Biochemist: Which surface does this nanobody cover on its target, a DUF669 domain-containing protein? Both chains are numbered sequentially, without an antibody numbering scheme.

Target: MALIIKEEKIEYPLAPDGLLDALLVDVVDLGELDTPWGPKHKLSLVFELEDTDSEGKHFIVTKRYTWSLNEKSNLRKDLERWRGSKFSGDELESGVDMEAFIGLNATLFISHNESEEHGKTFANIETILPRKKNNKVVFYDLKASGDYTRVVERENYKEPEEYAAEMNGAS

Starting nanobody: QLQLVESGGGLVQAGGSLRLSCTASGSTLFMGWFRQGPGKEREFVAVIQGEEGDIYYVDSVKGRFTISRDNAKNTLYLQMNSLKSEDTAVYYCAAVHKRGRSRDLYWGKGTRVTVSS

Structural biologist: It covers strands bearing the target's hydrophobic Leu19, Phe109 and Leu129, bordered by charged Asp17, Asp21, Asp51, Glu126 and Lys132. All structures and binding outcomes here are computed predictions, not measurements.

Biochemist: With that nanobody as the reference, what does V47M do, just before CDR2?

Structural biologist: It is predicted to be strongly deleterious. The binder's Val47 rests against target Leu19, and with methionine the complex cannot be modeled reliably. The longer side chain may lack room.

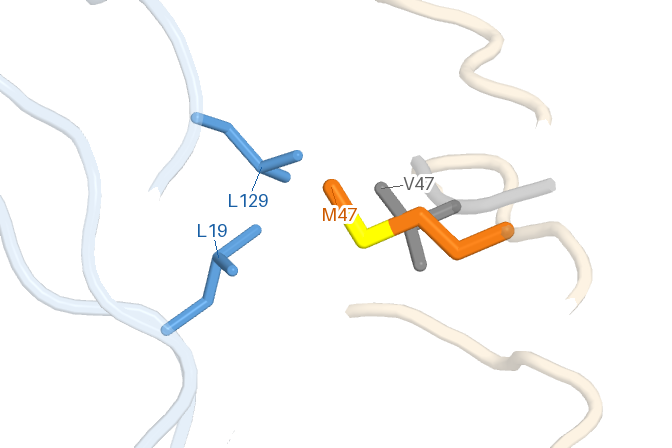
V47M beside target Leu19 and Leu129, with the old side chain gray, the new one orange and target residues blue. The close-ups each come from a single predicted structure, whose polar contacts are dashed; the text counts only contacts that most of the models share.

Biochemist: What about I55H in CDR2 with R103K in CDR3?

Structural biologist: Predicted binding is weaker. In the reference, the binder's Ile55 backbone hydrogen-bonds to target Lys132, and its Arg103 forms a salt bridge with target Asp51. The variant's placement is uncertain, and neither mutation can be blamed separately.

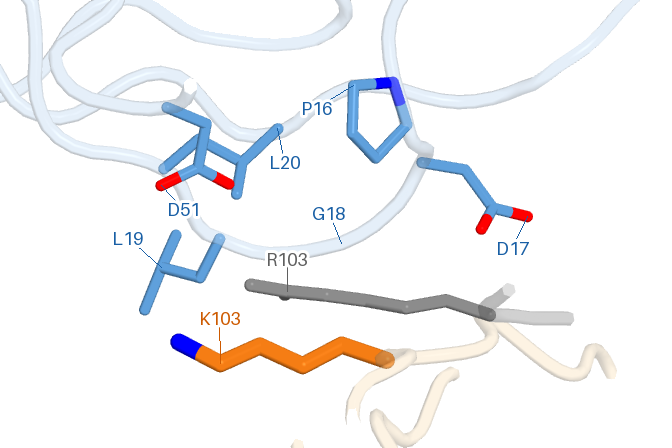
R103K near target Pro16 through Leu20 and Asp51.

Biochemist: And Y56A, at the end of CDR2?

Structural biologist: It comes out behind in the prediction. The binder's Tyr56 lies against target Leu129 and Lys132 and hydrogen-bonds to the backbone of Pro130 and Lys132. Alanine probably offers too little in their place, though no dependable model shows this.

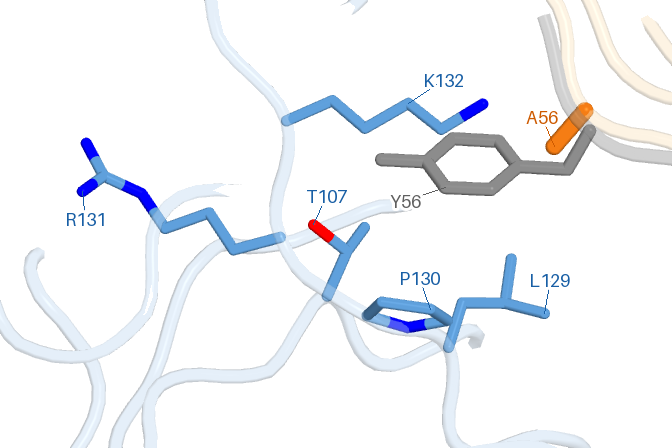
Y56A laid onto the reference pose, near target Leu129, Pro130 and Lys132.

Biochemist: How does E52Y fare, within CDR2?

Structural biologist: It is predicted to destabilize the complex greatly. The binder's Glu52 only grazes target Lys133 and Asn134, and the variant has no convincing placement. Losing a negative charge near lysines might matter, but such faint contacts explain little.

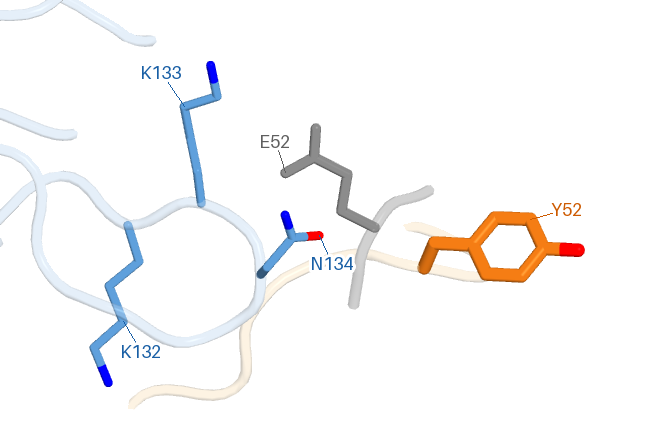
E52Y laid onto the reference pose, near target Lys132, Lys133 and Asn134.

Biochemist: What does L105Y do in CDR3?

Structural biologist: Predicted binding is much weaker. The binder's Leu105 nestles among target Asp17, Phe109 and Ser111, with a backbone hydrogen bond to Asp17. Tyrosine leaves the binding mode unresolved, perhaps because its ring is too bulky.

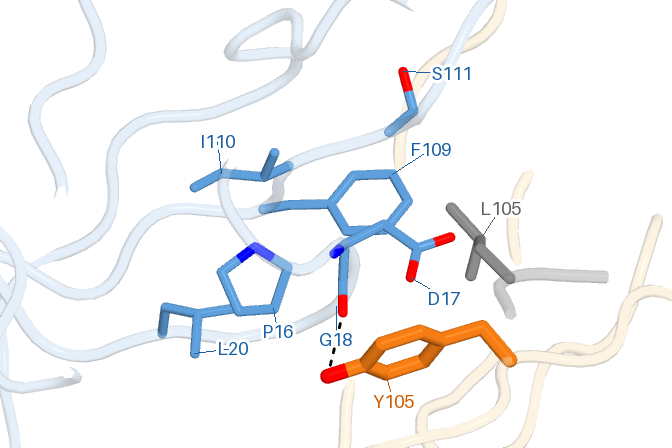
L105Y near target Asp17, Phe109 and Ser111.

Biochemist: Suppose V47T is combined with D104G in CDR3?

Structural biologist: The pair is predicted to be deleterious. The binder's polar Thr47 loses valine's contact with target Leu19, while its Gly104, like the aspartate, only brushes target Asp17. Binder Gln49 also loses its hydrogen bond to target Asp21, and gains elsewhere apparently fail to compensate.

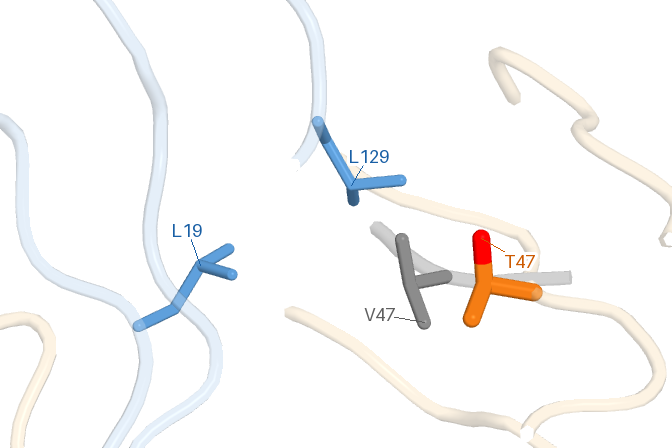
V47T near target Leu19 and Leu129.

Biochemist: And Y56D with D104T?

Structural biologist: That variant falls behind in the prediction. The binder's Asp56 forms a salt bridge with target Lys132 but gives up tyrosine's packing and hydrogen bonds, while its Thr104 makes no lasting contact. Charge pairing may be a poor substitute, although the mutations' effects are not separated.

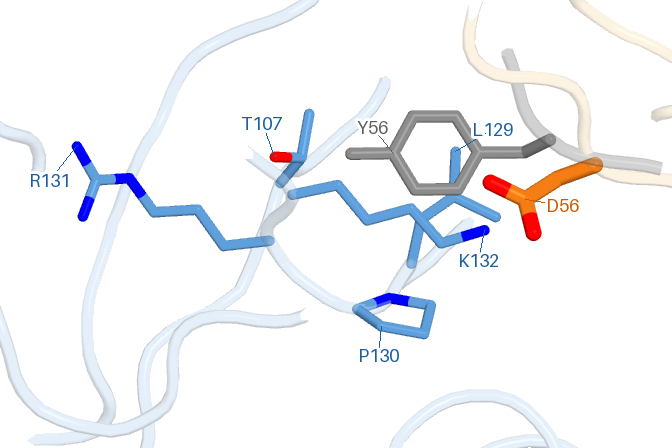
Y56D near target Leu129, Pro130 and Lys132.

Biochemist: What about I55V with Y56N?

Structural biologist: They are predicted to be neutral together, so the reference stays. The binder's Val55 keeps the backbone hydrogen bond to target Lys132, and its Asn56 still touches target Leu129 while losing tyrosine's other contacts. In this pairing, the ring appears dispensable.

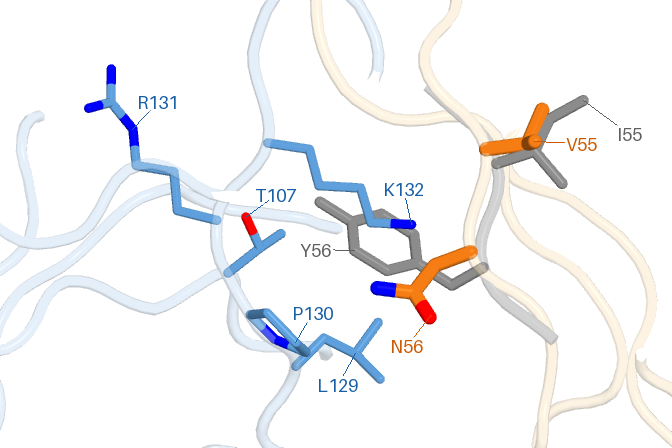
Y56N and I55V near target Leu129, Pro130 and Lys132.

Biochemist: How about I48Y, at the start of CDR2?

Structural biologist: It comes out far behind in the prediction, with no trustworthy pose. The binder's Ile48 hardly reaches target Leu19, so tyrosine may instead disturb the nanobody's own packing.

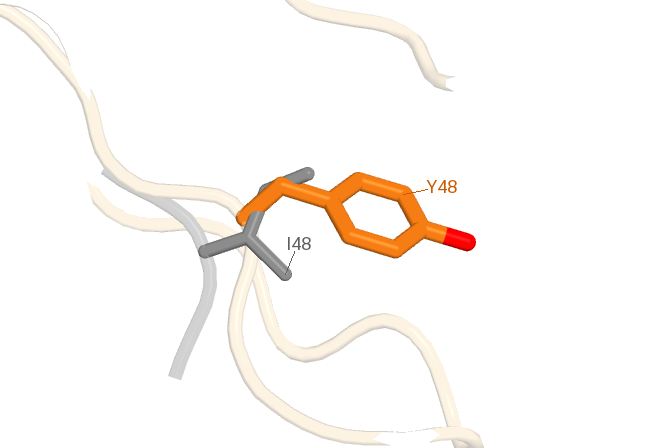
I48Y, with no target residue close enough to be drawn.

Biochemist: And L105F?

Structural biologist: It is predicted to be strongly deleterious. Leucine's fit against target Asp17, Phe109 and Ser111 gives way to an uncertain complex. Both aromatic replacements fare badly, which points to ring bulk more than tyrosine's hydroxyl.

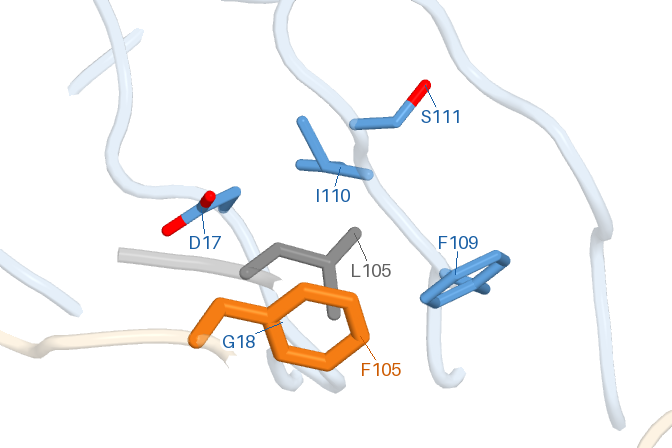
L105F near target Asp17, Phe109 and Ser111.

Biochemist: What happens with I48V plus R103K?

Structural biologist: Predicted binding is far weaker, and no clear pose emerges. Lysine may not reproduce arginine's salt bridge to target Asp51, but R103K never appears alone, so I48V could also be responsible.

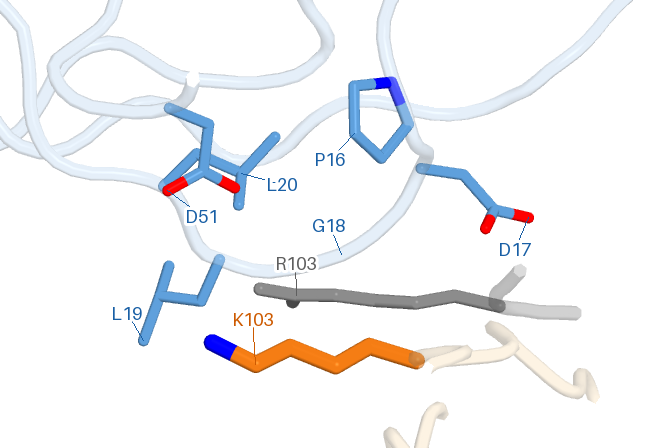
R103K near target Pro16 through Leu20 and Asp51.

Biochemist: What does Q49R do in CDR2?

Structural biologist: It is predicted to be beneficial and becomes the reference. The binder's Gln49 touches target Leu19 and hydrogen-bonds to Asp21. Arginine keeps that packing, adds a hydrogen bond to Leu19's backbone and forms a salt bridge with Asp21. Its length and charge seem to suit an acid beside a hydrophobic patch, even though binder Val47 loses touch with Leu19.

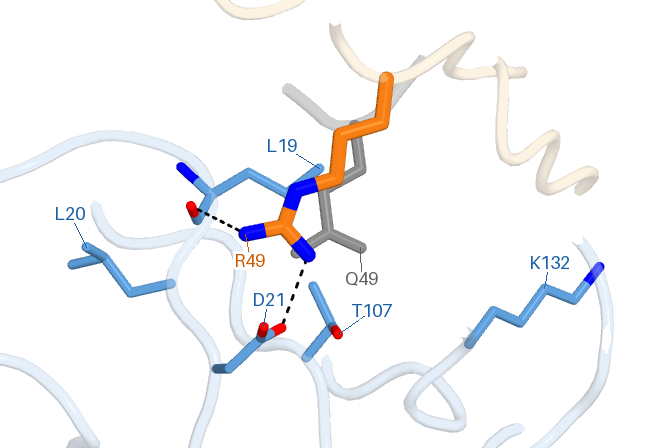
Q49R near target Leu19, Leu20 and Asp21.

Biochemist: From there, what about R49W with L105V?

Structural biologist: They are predicted to destabilize the complex severely. The pose shifts, with binder Trp49 lying against target Thr107, Leu129, Pro130 and Lys132, and binder Val105 against target Gly18 and Phe109. The new packing apparently cannot replace arginine's bonds to Leu19 and Asp21 and the hydrogen bonds lost nearby.

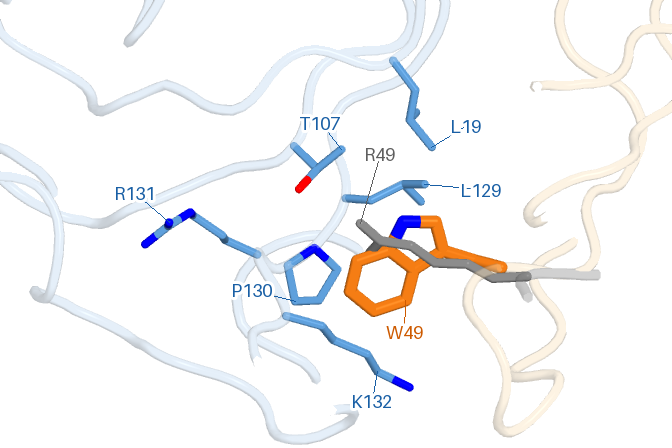
R49W with the old binder laid onto the new pose, near target Thr107, Leu129, Pro130 and Lys132.

Biochemist: And L105V alone, keeping Arg49?

Structural biologist: Predicted binding is weaker. Valine retains contact with target Asp17 and Phe109 and makes a backbone hydrogen bond to Asp17 that the current reference lacks. However, binder Asp104 now sits near that same aspartate, so repulsion may contribute.

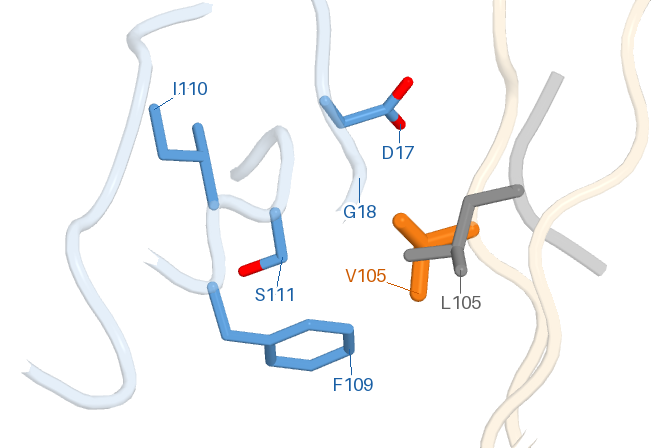
L105V near target Asp17, Gly18 and Phe109.

Biochemist: How does Y56I fare?

Structural biologist: It is predicted to be deleterious. Isoleucine still touches target Leu129 and Lys132 but cannot make tyrosine's hydrogen bonds, and binder Asp104 again nears target Asp17. The neutral Asn56 variant also lacks those bonds, so their loss is at most a partial explanation.

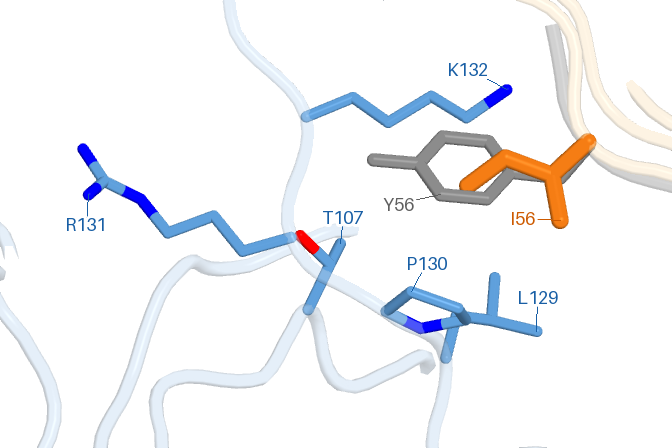
Y56I near target Leu129, Pro130 and Lys132.

Biochemist: What about F30A in CDR1 together with L105V?

Structural biologist: This pair comes out ahead in the prediction, and both mutations join the reference. The binder's Phe30 touches target Gly18, Leu19 and Phe109, whereas alanine touches only Leu19. Binder Val105 behaves as it does alone, while binder Phe34 and Trp107 gain contact with target Glu126. Since L105V alone falls behind, F30A makes the difference in this background, perhaps by letting the surfaces settle closer.

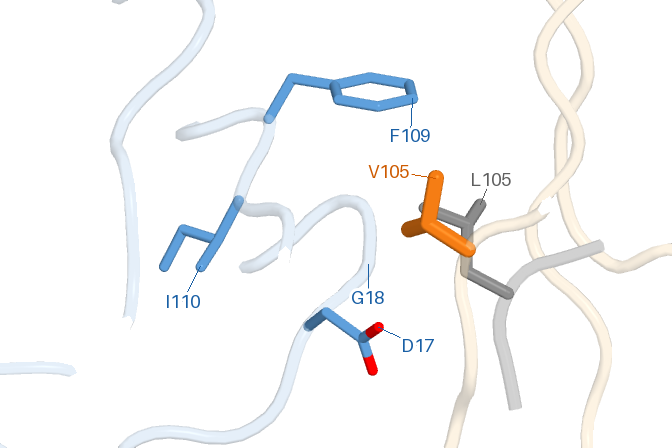
L105V near target Asp17, Gly18, Phe109 and Ile110.

Biochemist: And D54N in CDR2 with R99L in CDR3?

Structural biologist: Predicted binding is weaker. The binder's Asn54 keeps aspartate's contacts with target Lys132 and Asn135 and adds a hydrogen bond to Lys132's backbone. Neither residue at binder position 99 consistently touches the target, so the contacts leave this result unexplained.

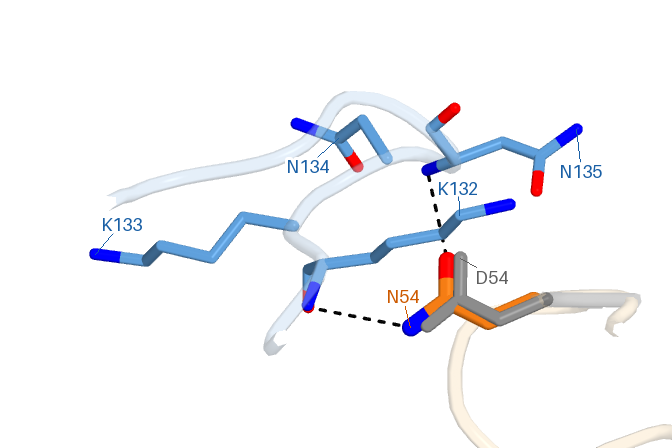
D54N near target Lys132 through Asn135.

Biochemist: Which design is best overall?

Structural biologist: The one carrying F30A, Q49R and L105V. Its predicted binding is much stronger than the starting nanobody's, with moderate confidence in the modeled interface.

Final nanobody: QLQLVESGGGLVQAGGSLRLSCTASGSTLAMGWFRQGPGKEREFVAVIRGEEGDIYYVDSVKGRFTISRDNAKNTLYLQMNSLKSEDTAVYYCAAVHKRGRSRDVYWGKGTRVTVSS

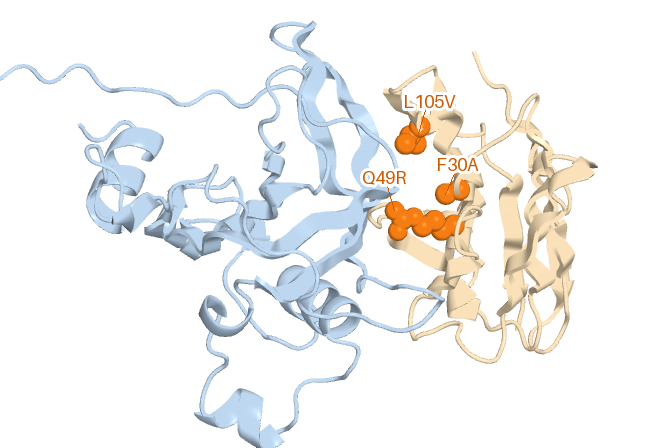
The whole final complex, with the target pale blue, the binder pale orange and side chains that differ from the start as orange spheres.

Biochemist: So what does this target want from a binder?

Structural biologist: The predictions favor a hydrophobic center ringed by matching charges. The binder's aromatic Phe34 and Trp107 cover target Phe109, while its Phe44 and Tyr56 cover target Leu129. Binder Arg42, Arg49 and Arg103 pair with target Glu126, Asp21 and Asp51, respectively, and binder residues 54 to 56 hold the target loop around Lys132 through packing and hydrogen bonds.

They also favor compact side chains in the binder: valine at 47, and alanine at 30 paired with valine at 105. They argue against the aromatic replacements at 48, 52 and 105, methionine at 47, alanine or isoleucine at 56, and probably against giving up arginine at 49 or 103.